Q: The target is a C1q domain-containing protein from Peribacillus, possibly just one domain of it.

Target sequence: MPQTNSAFSAATQGSTVLQPLAGTLPLAKVFFPNELLDLENEYDPSTSTFTAKNSGVYLFITSLNFSPDPTGVPYQVRVQIQVNGSSVGTDDEFTRGDSGDFTLVSAKVNLNAGDTVEVFASSTTPGVLLPGKATRFEGARFPSPTA

Starting binder: GKRRIIIEIDDEKLEEHKDNLSPLKVVLDELMNAIDDGKADHAIKAAEKIQEQNEELLSEYGVKIVVQ

Predicted complex (target, then binder):
Amino acid sequence: MPQTNSAFSAATQGSTVLQPLAGTLPLAKVFFPNELLDLENEYDPSTSTFTAKNSGVYLFITSLNFSPDPTGVPYQVRVQIQVNGSSVGTDDEFTRGDSGDFTLVSAKVNLNAGDTVEVFASSTTPGVLLPGKATRFEGARFPSPTA
Amino acid sequence: GKRRIIIEIDDEKLEEHKDNLSPLKVVLDELMNAIDDGKADHAIKAAEKIQEQNEELLSEYGVKIVVQ
């Protein structure tokens, strides 16, 4: 019996809404409303939440294009991939740019059916996440054995 | 100067996973979309972060990303 592939891709191109990061430590949920691919209907673009339909091992990857305001101050952007509200992704804690910067994190995780996956971010300086192809959230399931 | 993003492929390992390349594809899609952003800094940073964060996955698929 052929096994269906689980994969999704979502991004922010076409959005007119800039997503602010307030320059404070509480993480803010990041939204990716432009659904480009969703093989198993596991991603809800209205909440920007992936919900696994099947248990298995998944890869998630996200990237954010951040524009600080004001510029010229060193800053840190933190990005997390969270499963059921708990971080499972690798955080990139330091960004040295004088202007916009690009942050990317991935995580390989074992999920149970029904688990949710979301992206959260914070920055040490105020600014916005720029919409575009490079502000995106994607994932895929590794092959799972079936009996 | 110029910098290079080199993708090394081990044919035998890649062939072992030909029935489900989706994990590799989403990882490489992130790189391609960083390149589409049109900023060389983003492409280089994406390549470096992808390799650093996914070394085991990429190696399992026979892939290595090198920035020079």
């Amino acid at each position: 019996m052929p096994q269906t592939n689980s994969a999704f891709s979502a991004a922010t191109q076409g959005s007119t809404v800039l997503q602010p990061l307030a320059g404070t430590l509480p993480l803010a949920k990041v939204f990716f409303p432009n659904e480009l691919l969703d093989l198993e209907n596991e991603y809800d673009p209205s909440t920007s939440t992936f919900t696994a339909k099947n248990s298995g091992v998944y890869l998630f990857i996200t990237s954010l294009n951040f524009s600080p305001d004001p510029t010229g101050v060193p800053y840190q952007v933190r990005v997390q991939i969270q499963v059921n509200g708990s971080s499972v992704g690798t955080d990139d804690e330091f960004t040295r740019g004088d202007s916009g910067d690009f942050t990317l994190v991935s995580a390989k995780v074992n999920l149970n059916a029904g688990d949710t996956v979301e992206v959260f971010a914070s920055s040490t300086t105020p600014g916005v996440l720029l919409p575009g192809k490079a502000t995106r959230f994607e994932g895929a399931r590794f092959p799972s054995p079936t009996a | 100067g110029k910098r290079r993003i080199i993708i090394e492929i081990d044919d035998e390992k890649l062939e072992e996973h030909k029935d489900n390349l989706s994990p590799l594809k989403v990882v490489l899609d992130e790189l391609m979309n960083a390149i589409d952003d049109g900023k060389a800094d983003h492409a280089i940073k994406a390549a470096e972060k992808i390799q650093e964060q996914n070394e085991e996955l990429l190696s399992e698929y026979g892939v290595k990303i090198v920035v020079q």

A: The structures are computed rather than measured, so every effect on binding is a prediction.

Q: Would S22I+N33D hurt how this binder sticks to the target?

A: Yes, it's predicted to hurt badly, and the starting design stays. In the binder's second helix, S22 only grazes the target's N5, A7 and A140, while N33 packs against the target's K133 and R136 and hydrogen-bonds to R136. The mutant has no reliable bound arrangement, and neither mutation can be blamed separately.

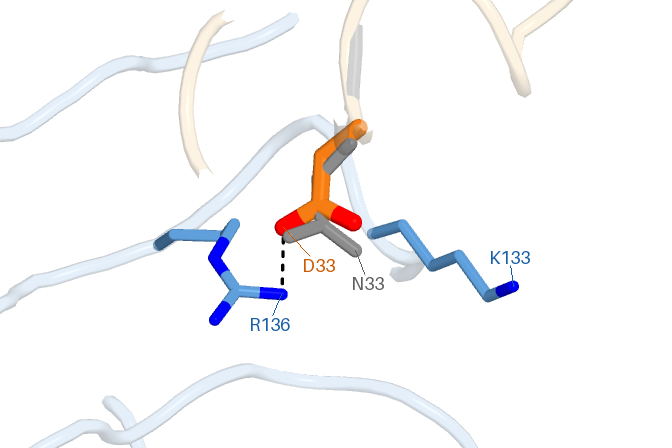
N33D beside the target's K133 and R136, with the old side chain gray, the new one orange and target residues blue. The close-ups each come from a single predicted structure, whose polar contacts are dashed; some don't hold up in repeat predictions, and the text doesn't count them.

Q: Should V27L+A34V be avoided?

A: No, it greatly boosts predicted binding, and both mutations enter the best design so far. On the second helix, V27 hardly reaches the target's L59 and I61, whereas leucine packs against L59. Valine at 34 keeps alanine's contact with the target's F102 and adds A134. The binder's E30 also takes over a salt bridge to the target's R136 from D29. Fuller hydrophobic packing plausibly helps, though the mutations share the credit.

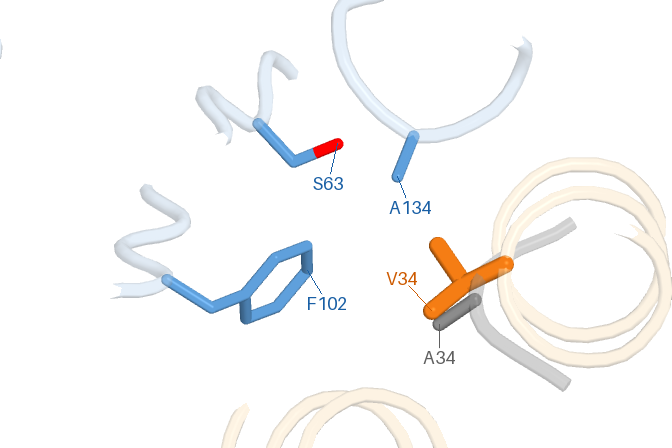
A34V with the target's S63, F102 and A134.

Q: Is complex formation favoured or disfavoured by N20Q+K49F?

A: Strongly disfavoured in the prediction, so both are dropped. Loop position 20 touches the target's P143 either way. In the third helix, K49 forms salt bridges with the target's D91 and E93 and lies against L104. Phenylalanine packs on L104 and V105 but cannot pair with the acids. That is a likely cost, although N20Q may contribute.

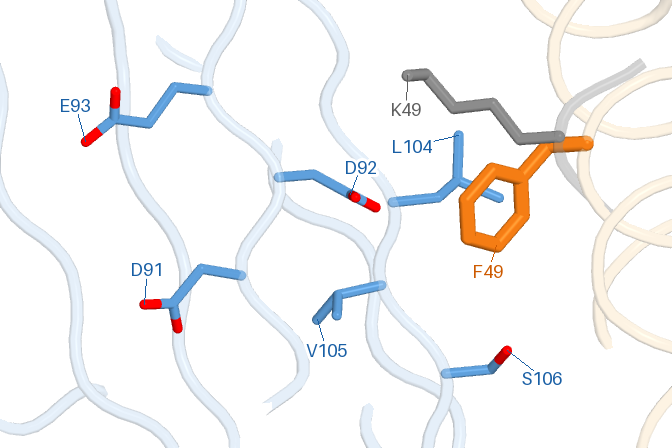
K49F near the target's D91, E93, L104 and V105.

Q: Would P23S tighten or loosen the grip on the target?

A: Loosen it sharply, by prediction, so proline stays. P23, early in the second helix, rests against the target's F142, and with serine no dependable complex emerges. Proline's ring probably offers both a nonpolar surface for the aromatic side chain and a rigid backbone, and serine supplies neither.

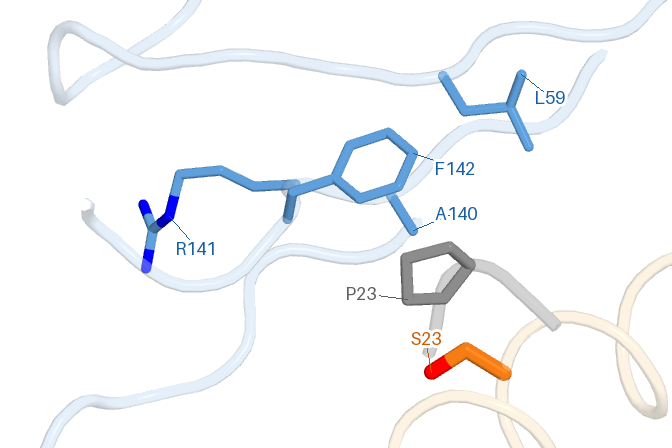
P23S overlaid on the earlier design, near the target's A140 and F142.

Q: Would N54Y hurt the binder's hold?

A: Yes, it's expected to hurt a great deal, and it isn't kept. N54, in the third helix, hydrogen-bonds to S106 on a target strand. The tyrosine design finds no convincing placement, perhaps because the ring is too large to fit where the short amide makes its bond.

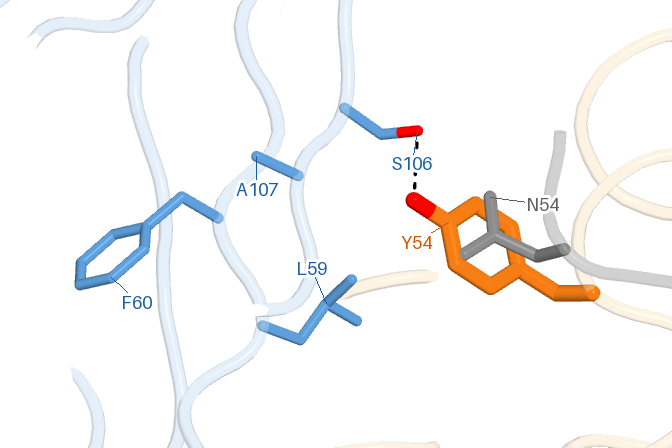
N54Y with the target's L59, F60, S106 and A107.

Q: Is K45A one to avoid?

A: Not necessarily; it's predicted to be neutral, and the best design so far keeps lysine. K45, in the third helix, makes salt bridges to the target's E93 and D101 and packs against F102. Alanine retains only the F102 contact. Those charge pairs apparently add little, as is common when water competes for them.

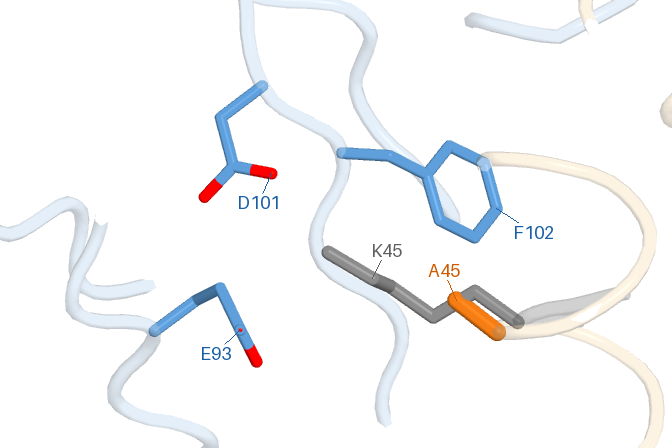
K45A beside the target's E93, D101 and F102.

Q: Is the complex favoured or disfavoured by E30M+N33D?

A: Disfavoured, the prediction says, and the pair is set aside. The binder's E30 packs against the target's I61, L104 and R136, hydrogen-bonds to S63 and forms a salt bridge with R136. Methionine spreads over more of the surface but loses both polar bonds. Aspartate at 33 gains a salt bridge to R136, yet puts negative charge near the target's E138. Either change could be responsible.

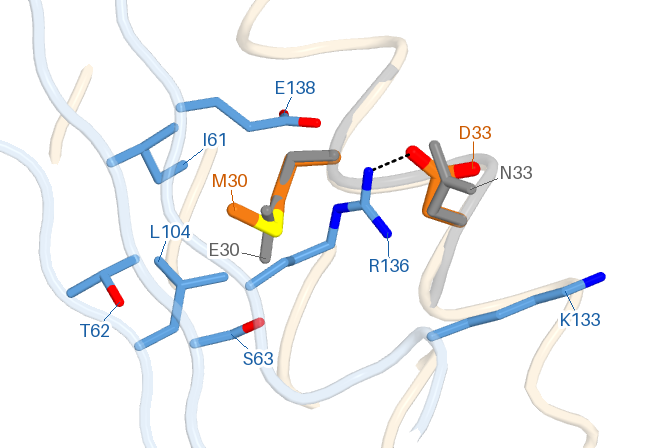
E30M and N33D among the target's I61, S63, L104, R136 and E138.

Q: Would E30Q tighten or loosen the grip?

A: Tighten it, according to the prediction, and Q30 joins the best design so far. Glutamate pairs with the target's R136 but sits close to the negative E138. Glutamine removes that repulsion, keeps the hydrogen bond to S63 and the packing on I61, and adds a backbone hydrogen bond with E138. The binder's D29 regains its salt bridge to R136. A neutral amide seems well suited to a spot flanked by opposite charges.

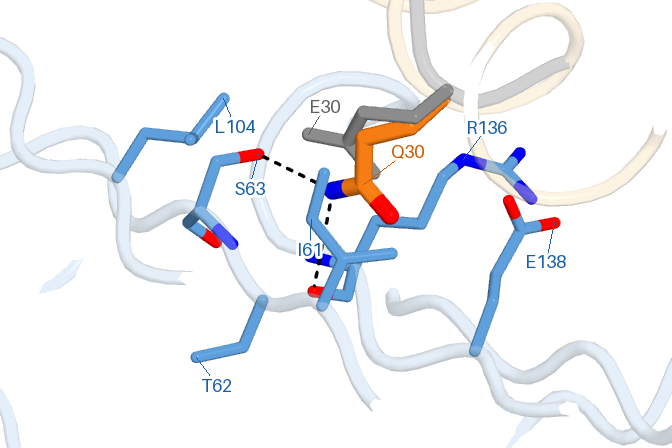
E30Q with the target's I61, S63, R136 and E138.

Q: Would N33E hurt how the binder sticks?

A: Yes, it's predicted to hurt, so asparagine remains. Both side chains pack against the target's R136, and glutamate gains no salt bridge. The contacts don't explain the decline, though another acid near the binder's D29 and the target's E138 may be unwelcome.

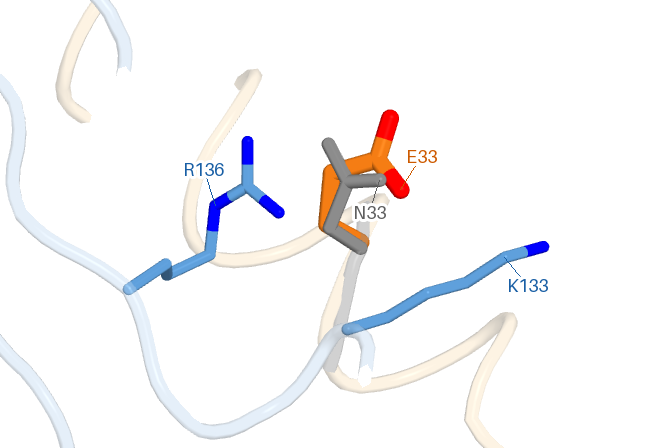
N33E beside the target's K133 and R136.

Q: Should D37K+A46I be avoided?

A: Yes, predicted binding drops steeply, and neither is retained. D37, on the second helix, touches the target's A134, and A46, on the third, lies against its F102. The mutant gives no trustworthy complex. Lysine might repel the target's nearby K133, or isoleucine might crowd F102, but this design can't separate the two.

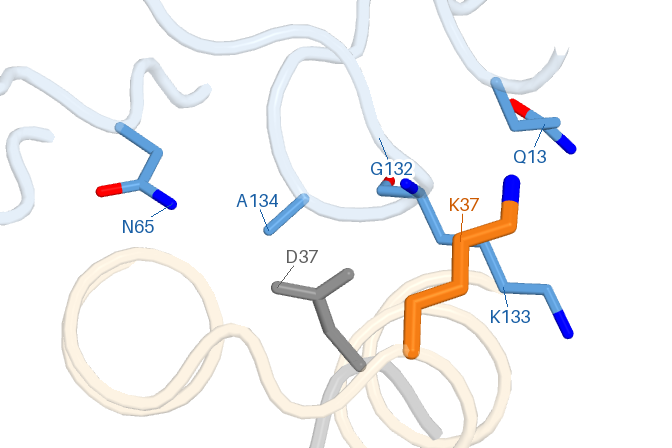
D37K overlaid on the earlier design, near the target's G132, K133 and A134.

Q: Is complex formation favoured or disfavoured by V34A?

A: Heavily disfavoured in the models, so valine stays. V34 spans the target's F102 and A134, and going back to alanine leaves no well-defined complex. This isolates half of the earlier V27L+A34V pair: valine's extra bulk appears important alongside L27 and Q30, even though the starting design docks with alanine.

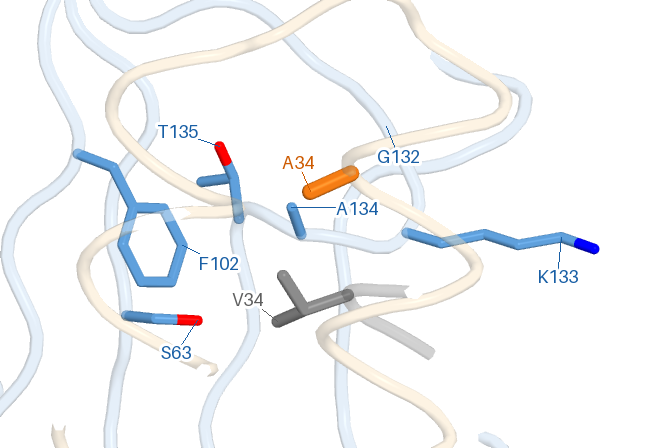
V34A overlaid on the earlier design, with the target's S63, F102 and A134.

Q: Would K25E tighten or loosen the hold?

A: It's predicted to tighten it, and E25 is carried into the best design so far. Neither lysine nor glutamate at this second-helix position makes a lasting contact with the target, so the contacts offer no explanation. An effect on the binder's own helix or overall charge is possible.

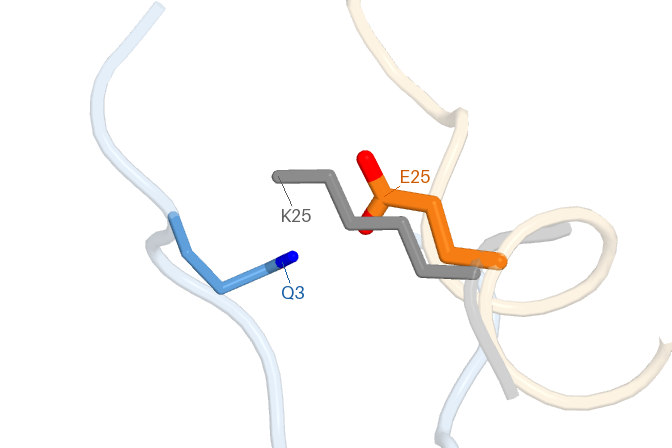
K25E with the target's Q3.

Q: Would Q30F+N33D hurt binding?

A: Yes, the predicted damage is large, and both are discarded. Phenylalanine reaches beyond glutamine's partners to the target's T62, L104 and E138, but gives up the hydrogen bond to S63, and the binder's L27 loses contact with the target's I61. Aspartate at 33 swaps a hydrogen bond to R136 for a salt bridge, again near the like-charged E138. A bulky ring may fit this polar spot poorly, though N33D could account for the loss too.

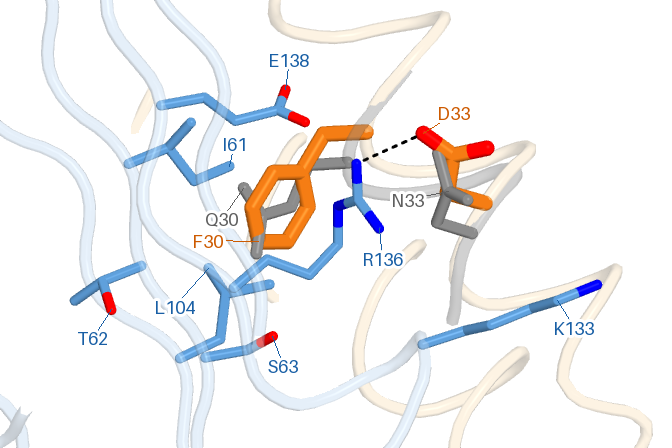
Q30F and N33D among the target's I61, S63, L104, R136 and E138.

Q: Should V26I be avoided?

A: Not necessarily; the predicted effect is neutral, and valine is kept. V26, on the second helix, lies over the target's E138, G139 and A140. Isoleucine also reaches L59 and I61, but the binder's K45 and A46 lose their packing against the target's F102. Gains in one place may offset losses in another.

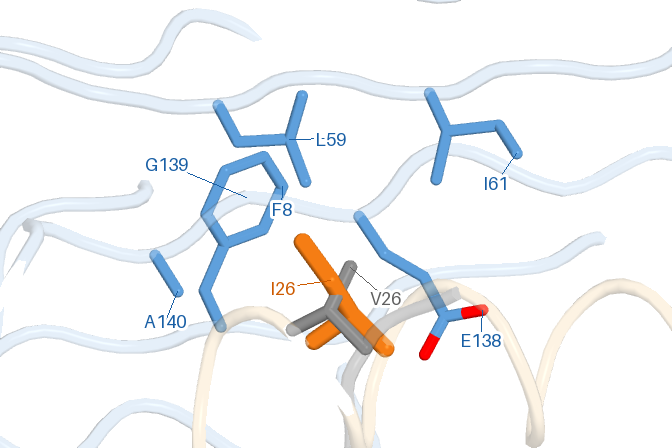
V26I with the target's L59, I61, E138, G139 and A140.

Q: Is the complex favoured or disfavoured by N33S?

A: Neither; formation is predicted to be unaffected, so N33 stays. Serine gives up asparagine's hydrogen bond to the target's R136 but sits against K133, A134 and R136. The binder's D37 picks up a hydrogen bond to the target's A134 backbone, while V34 loses touch with that residue. A small, uncharged polar side chain seems sufficient at 33.

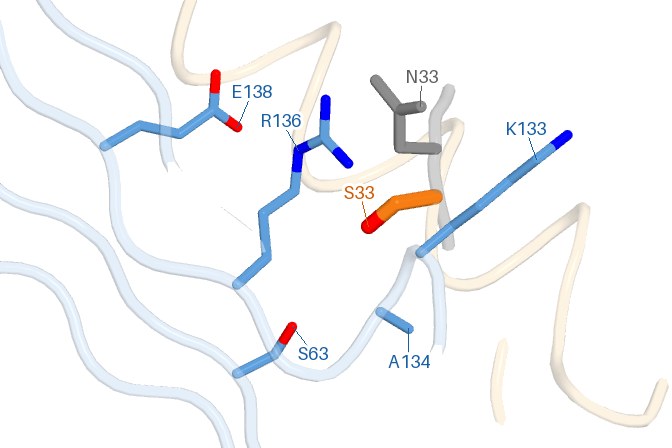
N33S beside the target's K133, A134 and R136.

Q: Would D41F tighten or loosen the grip?

A: Neither, the models suggest, and it isn't adopted. Position 41, in the third helix, has no consistent target contact as aspartate or phenylalanine. The ring presumably finds nothing to bury itself against.

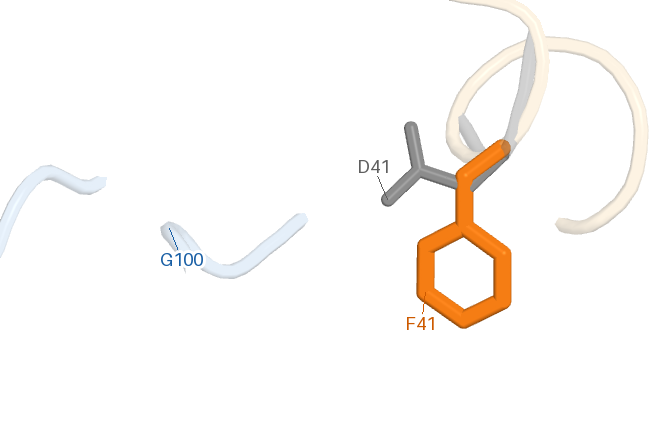
D41F with the target's G100.

Q: Would Q30K hurt how the binder sticks?

A: Yes, it's expected to hurt, so glutamine stays. Lysine keeps the hydrogen bond to the target's S63, adds another to the R136 backbone, forms a salt bridge with E138 and packs more widely. However, the binder's L27 loses the target's I61, and D29 loses its packing on E138. Burying a positive charge beside R136 may cost more than the new bonds repay, which would fit glutamine also outperforming glutamate.

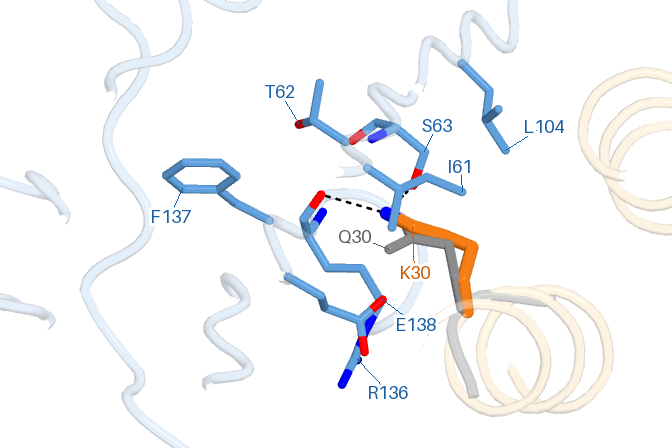
Q30K with the target's I61, S63, R136 and E138.

Q: Should S22L be avoided?

A: No, it boosts predicted binding, and L22 becomes part of the best design so far. Serine merely brushes the target's N5 and A140, while leucine settles against N5 and A7, probably burying more surface at the edge of the interface. The earlier S22I comes paired with N33D, so it doesn't show whether isoleucine could do the same.

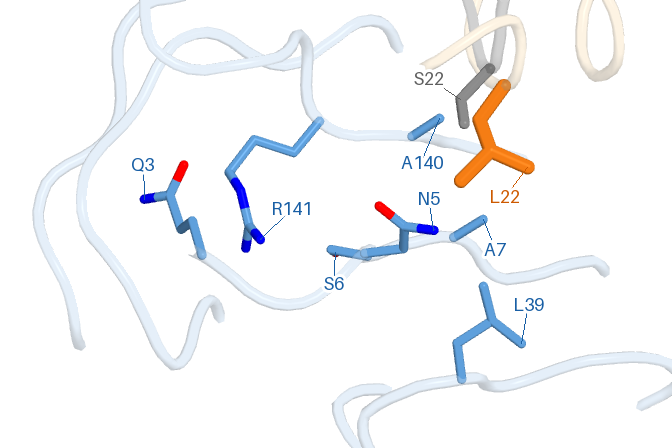
S22L near the target's N5, A7 and A140.

Q: Is complex formation favoured or disfavoured by D29K+N33W?

A: Disfavoured by prediction, and neither is kept. D29, on the second helix, forms a salt bridge with the target's R136 and packs against E138 despite their like charges. Lysine loses the bridge and scarcely meets E138. Tryptophan at 33 keeps the R136 contact and adds K133, while the binder's Q30 loses its hydrogen bond to the R136 backbone. The missing bridge or the added bulk could explain the decline.

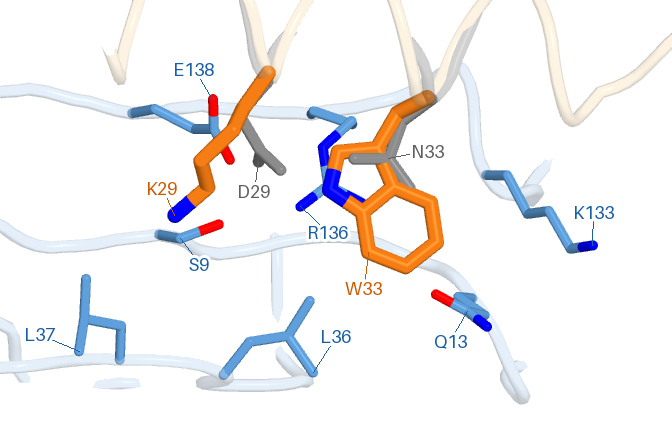
D29K and N33W near the target's K133, R136 and E138.

Q: Which design is best overall?

A: The one carrying S22L+K25E+V27L+E30Q+A34V. It is predicted to bind far better than the start, with a confidently modelled interface.

Its sequence is: GKRRIIIEIDDEKLEEHKDNLLPLEVLLDQLMNVIDDGKADHAIKAAEKIQEQNEELLSEYGVKIVVQ

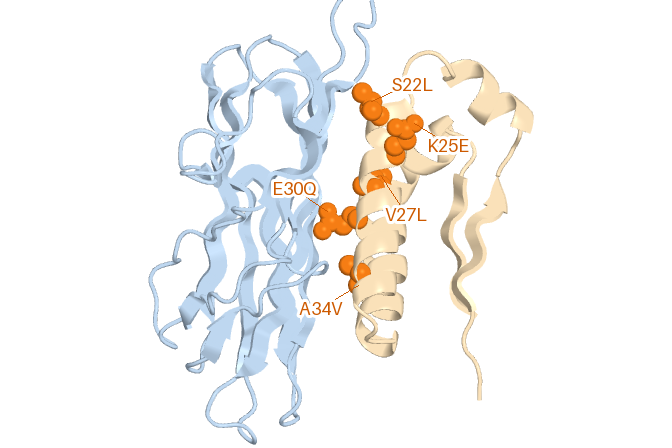
The final complex, with the target pale blue, the binder pale orange and side chains that differ from the start as orange spheres.

Q: What does this target want from a binder?

A: The predictions favour two helices laid across its strands, with moderately sized nonpolar side chains. The clearest cases are the binder's P23 against the target's F142, V34 against F102 and A134, and L22 against N5 and A7. The binder's L27, I50 and L57 cover the target's L59 and I61 region, though none is tested alone, and position 26 accepts valine or isoleucine.

Near the target's S63, R136 and E138, the predictions favour uncharged polar residues: glutamine at binder position 30, and asparagine or serine at 33. They also favour the binder's N54 for bonding to the target's S106. Keeping the binder's D29 paired with the target's R136, and K49 with D91 and E93, looks prudent, although each is changed only alongside another mutation. Binder positions 41 and 45 appear tolerant, and glutamate is preferred to lysine at 25 for no evident reason.

The predictions argue against shrinking 23 or 34, placing a charge at 30 or an acid at 33, and putting a large ring at 54. Extra contacts alone don't guarantee a better predicted fit.